Side-chain substitutions in a minibinder against the TrpR-like protein YerC/YecD

The target, YerC/YecD from Pseudomonadota: MVQMKRNEIQTKHEQDLFDAILTLENNGEARSFFYDLCTPAELEGLIDRWRVAQMLVQKVPYRKIAAETSVSTATIVRVARFLNNGFDGYKTIMQRQGKL

The starting binder, 94 residues long: NKEEQKVVDRIAKLKNDKGDKDQAALDAAAAMPEGEEKQKKYDEALERYLDFLVELLDAAESNSVLYSALEKIVGARADEVLKEVEAERAKLRQ

Co-folded model of the target and the binder:
């Protein structure tokens, strides 16, 4: 019951945020919005995960990713899992960018 | 329950089919004479083993409780294996 109610509310508010993101027109607007939205630590985590996803697509070995990014091995494995079998968010964006 | 049993069965099969072999490759590399060939084999075995850990997480995705528990175990194991490989590399720099 609590899980279903929370999921319903979260989905509605989640869509509102995604719709706002879809209005961003350039890098400068995206920077301003995410800097307002995130703490510095939250934004750093997003940036790190995006870097890791790109390195994995480029076939950079896990050991080198850990050395270059200082991101924990647990995080790297988690990003790899979502890249391989997640919601296709990484793949969709990378395909549009010509990186896949 | 039926859904939990499917996840448990997939994990067991993955361990038997891939995980045991990947662990054996790590063990074999660890037993090699010191040198660049050992490090090459250890690095290769690490990559396959971490891929196995990713596959374990994939196998548990359909059960949120098992996934959460497995994610902690996988994370700790991934960090442990990487530290072991990096400790061997540090010996070459000395």
């Amino acid at each position: 019951m609590v899980q279903m109610k929370r999921n319903e509310i979260q989905t509605k508010h989640e869509q509102d945020l995604f719709d706002a993101i879809l209005t961003l027109e350039n890098n400068g607007e995206a920077r301003s919005f995410f800097y307002d939205l995130c703490t510095p630590a939250e934004l750093e985590g997003l940036i790190d995960r995006w870097r890791v996803a790109q390195m994995l697509v480029q076939k950079v070995p896990y050991r080198k990713i850990a050395a270059e990014t200082s991101v924990s091995t647990a995080t790297i494995v988690r990003v790899a899992r979502f890249l391989n079998n997640g919601f296709d968010g990484y793949k969709t964006i990378m395909q549009r960018q010509g990186k896949l | 329950n039926k859904e939990e049993q499917k996840v448990v069965d997939r994990i067991a099969k993955l361990k038997n089919d891939k995980g045991d072999k990947d662990q054996a490759a790590l063990d074999a590399a660890a037993a090699m004479p010191e040198g660049e060939e050992k490090q090459k084999k250890y690095d290769e075995a690490l990559e396959r083993y971490l891929d196995f850990l990713v596959e374990l997480l994939d196998a548990a995705e359909s059960n949120s409780v098992l996934y959460s528990a497995l994610e902690k175990i996988v994370g700790a194991r991934a960090d442990e294996v990487l530290k072991e490989v990096e400790a061997e590399r540090a010996k070459l720099r000395q």

The site is mostly helical. On the target, Tyr62, Thr73, Val77 and Ala80 offer surface for packing, while Arg63, Arg78 and Arg81 supply positive charge. The binder faces them with helices 2 and 3. All structures and binding outcomes here are computed predictions, with no measurements behind them. Each mutant is made from the running best, initially the starting binder, and compared with it.

Problem: Binder Glu61, in helix 2, forms a salt bridge with target Arg81 and a hydrogen bond with Asn85. What follows from changing Glu61 to Gln?

Solution: Predicted binding is stronger, and this mutant becomes the running best. Gln61 lies against Arg81 and hydrogen bonds to it, while binder Glu86 loses its salt bridge to target Arg63. A charge at position 61 appears dispensable.

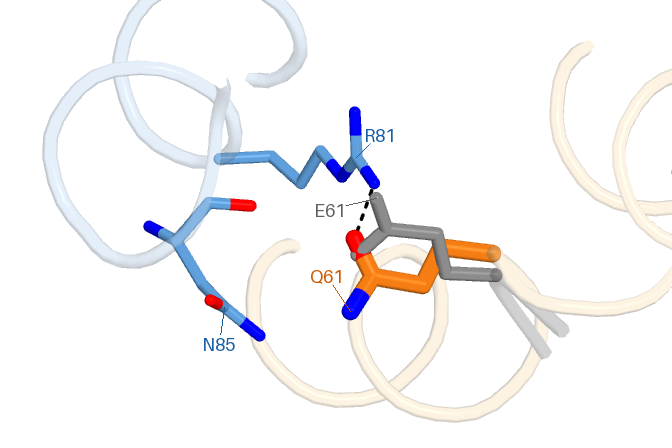
Glu61 to Gln, with the old side chain gray, the new one orange, and target Arg81 and Asn85 blue. Each close-up shows one of several predicted models, with close polar atoms joined by dashes; some don't hold up in repeat predictions, and the text doesn't count them.

Problem: Binder Leu50, in helix 2, rests against target Tyr62 and Thr73. How does Leu50 to Ala fare?

Solution: Predicted affinity decreases sharply, and the complex cannot be modelled reliably. Alanine probably leaves a gap where leucine fills the interface.

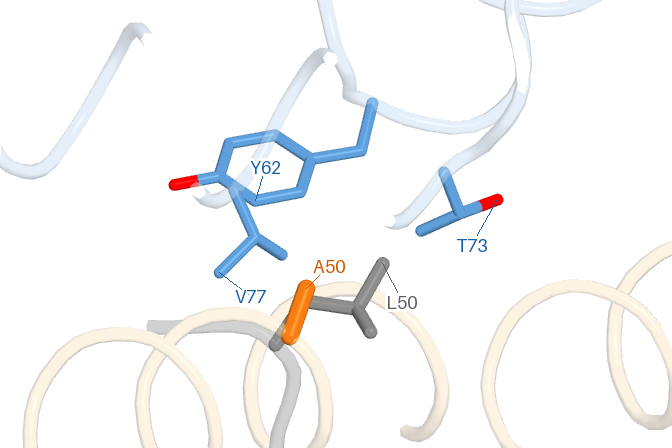
Leu50 to Ala, beside target Tyr62, Thr73 and Val77.

Problem: In helix 2, binder Glu47 contacts target Pro61 and Tyr62 and hydrogen bonds to the backbone of Tyr62 and Arg63. What does Glu47 to Pro do?

Solution: The mutant is far inferior by the score, with no dependable placement on the target. Proline cannot supply those hydrogen bonds and may also bend the helix.

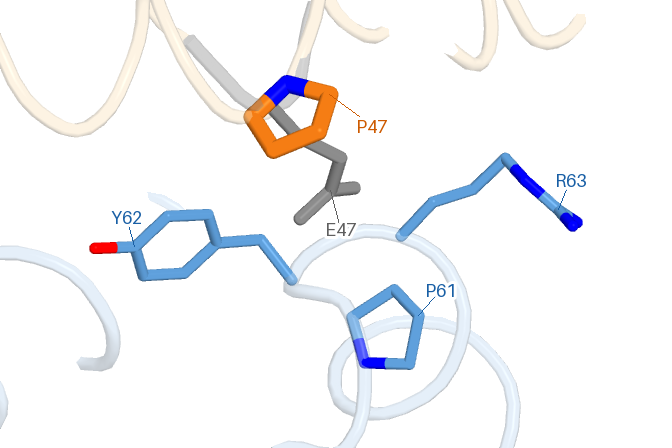
Glu47 to Pro, laid onto the earlier pose near target Pro61, Tyr62 and Arg63.

Problem: Binder Tyr67, in helix 3, lies against target Arg81. What is the effect of Tyr67 to Glu?

Solution: Predicted binding is much weaker, and the binder's position is uncertain. A broad aromatic ring seems to suit this spot beside the arginine better than an opposite charge does.

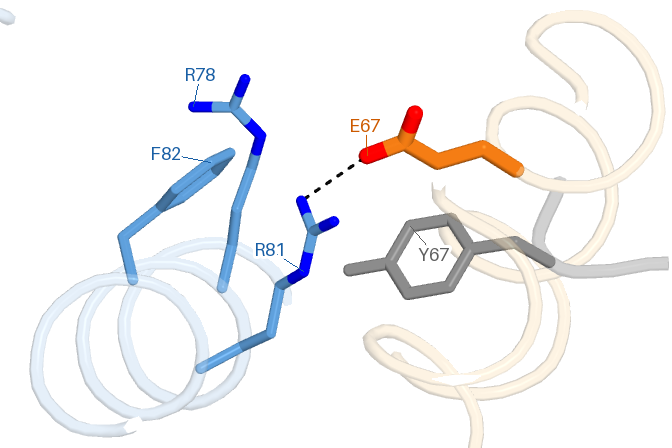
Tyr67 to Glu, with target Arg78, Arg81 and Phe82.

Problem: What happens with binder Leu50 to Asn, at the contact with target Tyr62 and Thr73?

Solution: There is a large decrease in predicted affinity, and no trustworthy complex emerges. Asparagine is near leucine in size but polar, so together with alanine it suggests a need for nonpolar bulk.

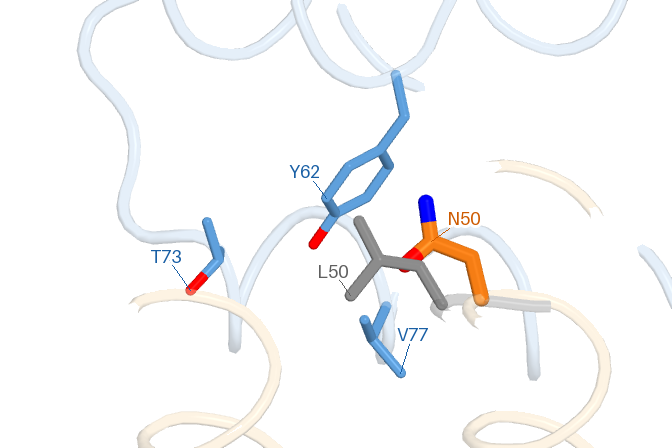
Leu50 to Asn, beside target Tyr62, Thr73 and Val77.

Problem: Binder Asp79, in helix 3, hydrogen bonds to both the backbone and side chain of target Thr73. How does Asp79 to His compare?

Solution: By the score it is far inferior, and its docking is unresolved. A compact carboxylate likely accepts these bonds in a geometry that the larger ring cannot match.

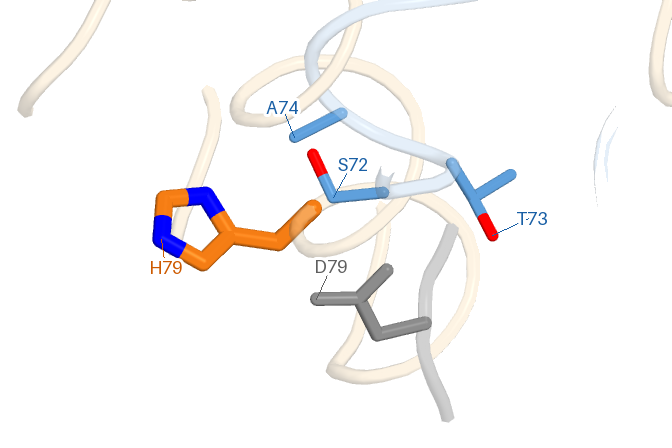
Asp79 to His, overlaid on the earlier pose by target Ser72, Thr73 and Ala74.

Problem: Binder Arg89, in helix 3, touches target Arg63, bringing like charges together. What comes of Arg89 to Gln?

Solution: Predicted binding is weaker, so Arg89 stays. Gln89 hydrogen bonds to Arg63, and binder Glu71 gains contact with target Arg78. These changes look favorable and do not explain the result.

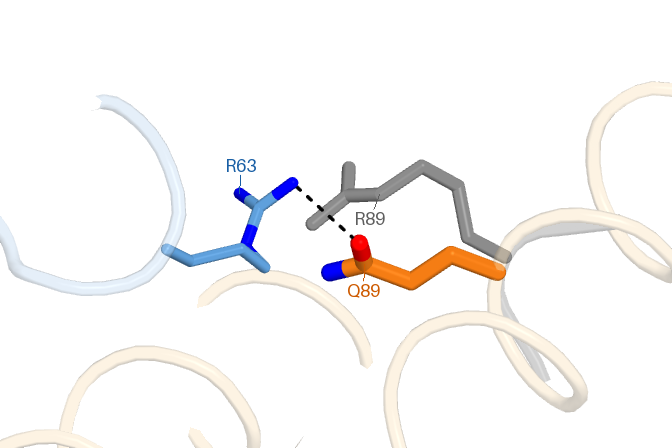
Arg89 to Gln, next to target Arg63.

Problem: Binder Val85, in helix 3, has no consistent contact with the target. What does Val85 to Trp do?

Solution: Predicted affinity increases, and Trp85 joins Gln61 in the running best. The indole settles against target Arg63, while binder Arg89 no longer meets that residue. Binder Glu47 gains a salt bridge to Arg63, and binder Glu71 and Leu82 gain packing with target Arg78 and Ala66, respectively. The wide ring may help hold Arg63 near its acidic partners.

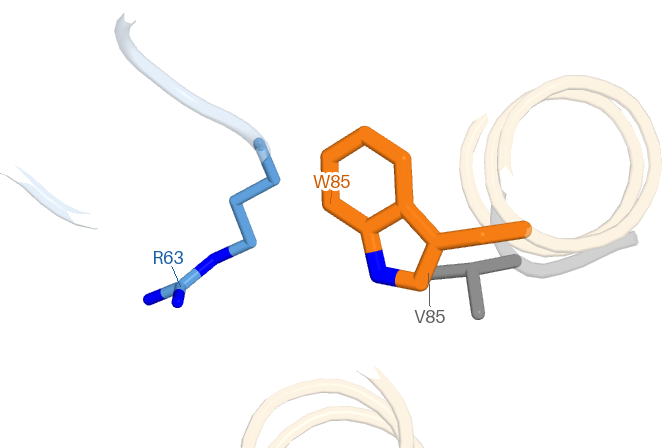
Val85 to Trp, next to target Arg63.

Problem: Binder Glu71, in helix 3, lies along target Arg78 and forms a salt bridge with it. How does Glu71 to Ala fare?

Solution: Binding is predicted to be much weaker. Ala71 makes no lasting contact with the target, so losing the charge pair and its packing is the likely cause.

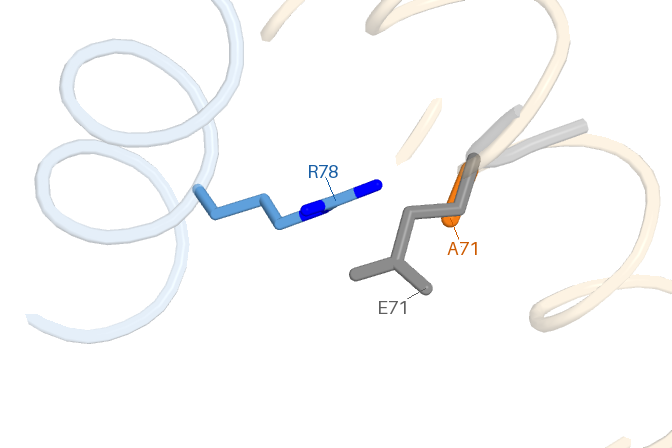
Glu71 to Ala, with target Arg78.

Problem: Binder Asp43, in helix 2, touches target Arg63 and pairs with its charge. What follows from Asp43 to Glu?

Solution: Predicted affinity decreases steeply, and the binder cannot be placed with confidence. Since the charge is unchanged, the extra methylene probably spoils the fit.

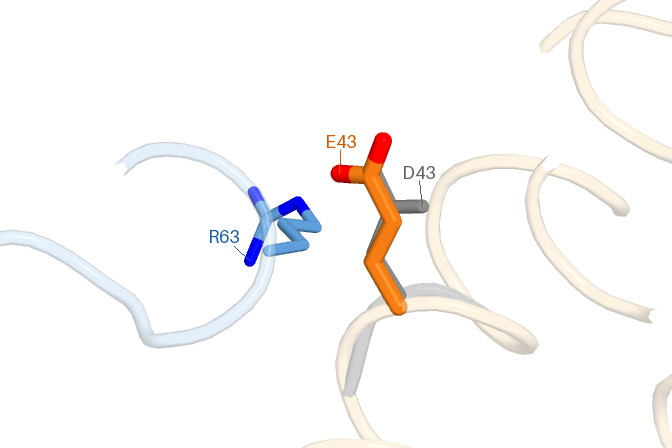
Asp43 to Glu, laid onto the earlier pose beside target Arg63.

Problem: Binder Val54, in helix 2, sits among target Val77, Ala80 and Arg81. What is the effect of Val54 to Leu?

Solution: This mutant is far inferior by the score and yields no reliable complex. The space may be too shallow for leucine's longer reach.

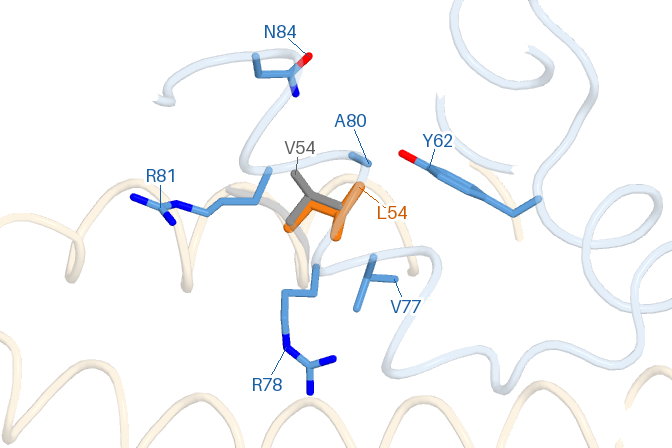
Val54 to Leu, superimposed on the earlier pose near target Val77, Ala80 and Arg81.

Problem: Binder Leu57, in helix 2, leans against target Arg81. How does Leu57 to Asp compare?

Solution: Predicted binding is far weaker, leaving the bound arrangement in doubt. As at position 67, an acid apparently cannot replace packing against Arg81, and aspartate also tends to destabilize helices.

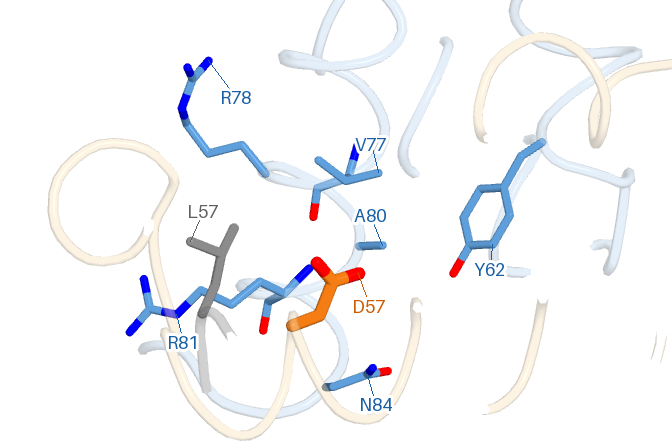
Leu57 to Asp, overlaid on the earlier pose with target Ala80, Arg81 and Asn84.

Problem: Binder Gly75, in helix 3, only grazes target Ala74. What happens with Gly75 to Trp?

Solution: A large decrease in predicted affinity follows, with no well-defined docking. There is probably too little room for an indole, or the backbone may need glycine's flexibility.

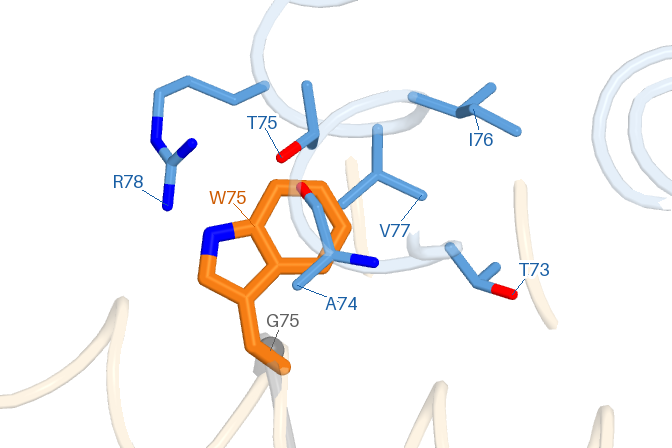
Gly75 to Trp, laid onto the earlier pose along target Thr73 through Arg78.

Problem: What comes of binder Val54 to Met, at the contact with target Val77, Ala80 and Arg81?

Solution: Predicted binding is much weaker, and the modelled complex is unreliable. Flexible methionine shares leucine's fate, which supports a limit on side-chain length here.

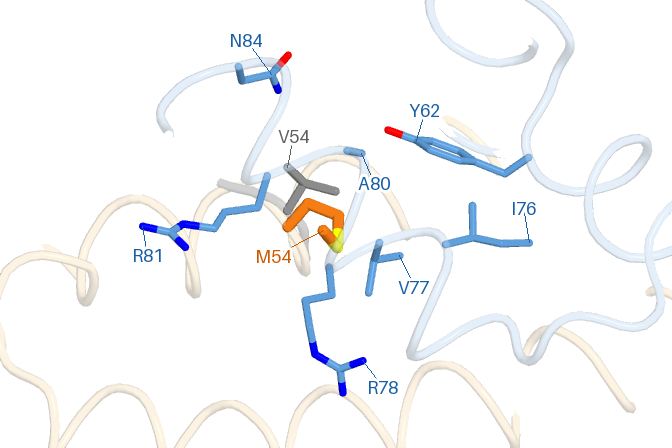
Val54 to Met, superimposed on the earlier pose near target Val77, Ala80 and Arg81.

Problem: Binder Trp85 rests against target Arg63. What does Trp85 to Ile do?

Solution: The result is far inferior by the score. Ile85 scarcely reaches Arg63, the Glu47 salt bridge and the Leu82 contact with target Ala66 disappear, and binder Arg89 again approaches Arg63. Like valine, isoleucine seems to lack the broad face this position needs.

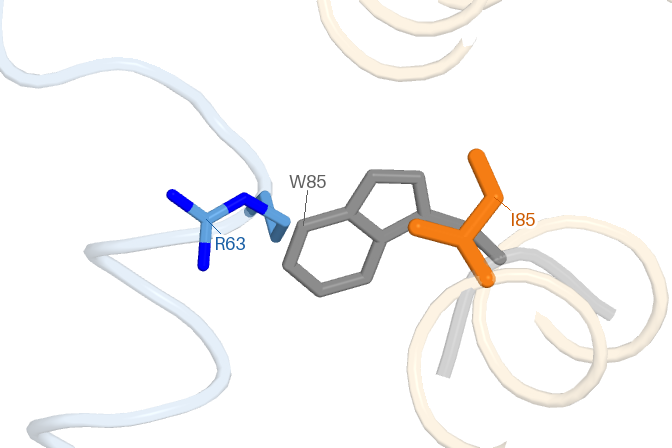
Trp85 to Ile, next to target Arg63.

Problem: Binder Asp51, in helix 2, touches target Tyr62 and hydrogen bonds to it. How does Asp51 to Met fare?

Solution: Affinity is predicted to decrease greatly, and the binder's placement is uncertain. Methionine is probably a poor substitute as a partner for the tyrosine hydroxyl.

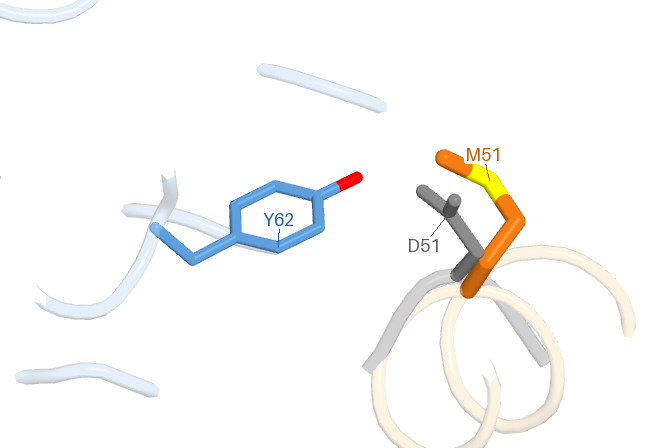
Asp51 to Met, overlaid on the earlier pose beside target Tyr62.

Problem: What is the effect of binder Asp51 to Ile, at the same hydrogen bond with target Tyr62?

Solution: Predicted binding is far weaker, without a dependable model of the complex. Two differently shaped nonpolar residues give the same result, suggesting that the polar interaction matters.

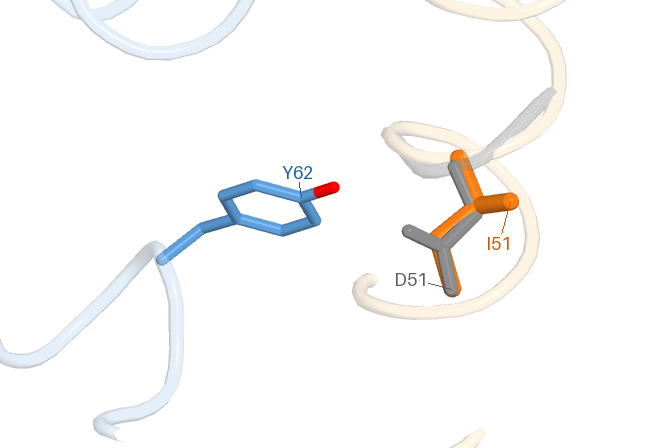
Asp51 to Ile, laid onto the earlier pose beside target Tyr62.

Problem: Binder Gln61 lies against target Arg81 and hydrogen bonds to it. What follows from Gln61 to Ser?

Solution: The mutant is superior by the score and becomes the running best, keeping Trp85. Ser61 only brushes target Arg81 and Asn85, so its contacts do not explain the gain. The progression from glutamate through glutamine to serine suggests that a small, neutral residue suits this position.

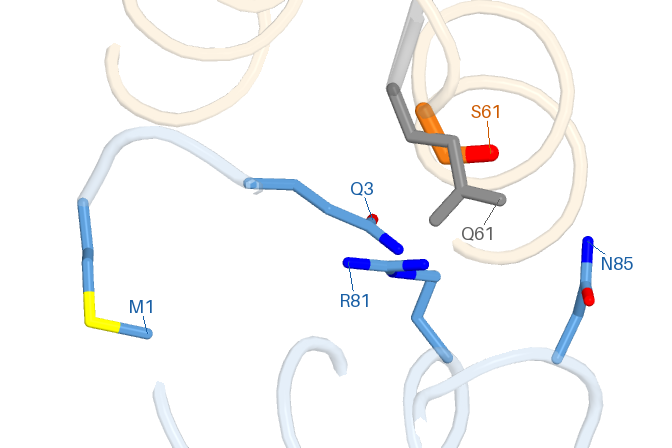
Gln61 to Ser, with target Met1, Gln3, Arg81 and Asn85.

Problem: Binder Asp43 still contacts target Arg63 and forms a salt bridge with it. How does Asp43 to Tyr compare?

Solution: Predicted affinity decreases sharply, and no reliable bound structure results. Tyrosine removes the charge and adds bulk. Taken with glutamate, this points to a preference for a short acid.

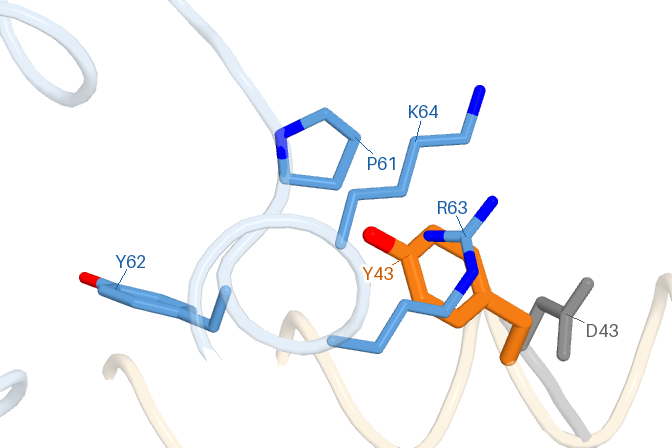
Asp43 to Tyr, superimposed on the earlier pose near target Pro61 through Lys64.

The best design overall carries Glu61 to Ser and Val85 to Trp. Its predicted binding is much stronger than the starting binder's, and its interface is modelled with confidence.

Its sequence: NKEEQKVVDRIAKLKNDKGDKDQAALDAAAAMPEGEEKQKKYDEALERYLDFLVELLDAASSNSVLYSALEKIVGARADEVLKEWEAERAKLRQ

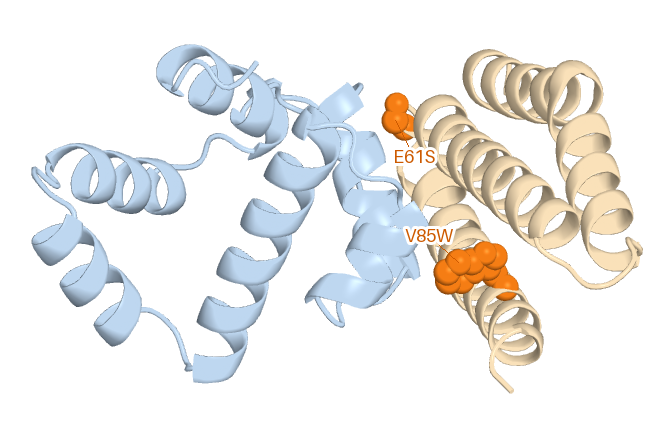
The final complex, with the target pale blue, the binder pale orange, and side chains that differ from the start as orange spheres.

The predictions favor surrounding target Arg63 with the binder's short Asp43, its Glu47 and the broad ring of Trp85, with Leu46 and Leu82 alongside. They also favor polar partners from the binder: Glu47 for the backbone of target Tyr62 and Arg63, Asp51 for the Tyr62 side chain, Glu71 for Arg78, and Asp79 for the backbone of Thr73 and, in the final model, Ala74.

For packing, the preferred binder residues are nonpolar Leu50 against target Tyr62 and Thr73, compact Val54 against Val77 and Ala80, and Leu57 and Tyr67 against Arg81. Among the residues tried, serine does best at binder position 61, glycine at 75 and arginine at 89. The predictions argue against enlarging positions 43, 54 or 75, shrinking 50 or 85, putting proline at 47, removing the acids at 51, 71 or 79, and trading the packing at 57 or 67 for a negative charge simply because an arginine is near.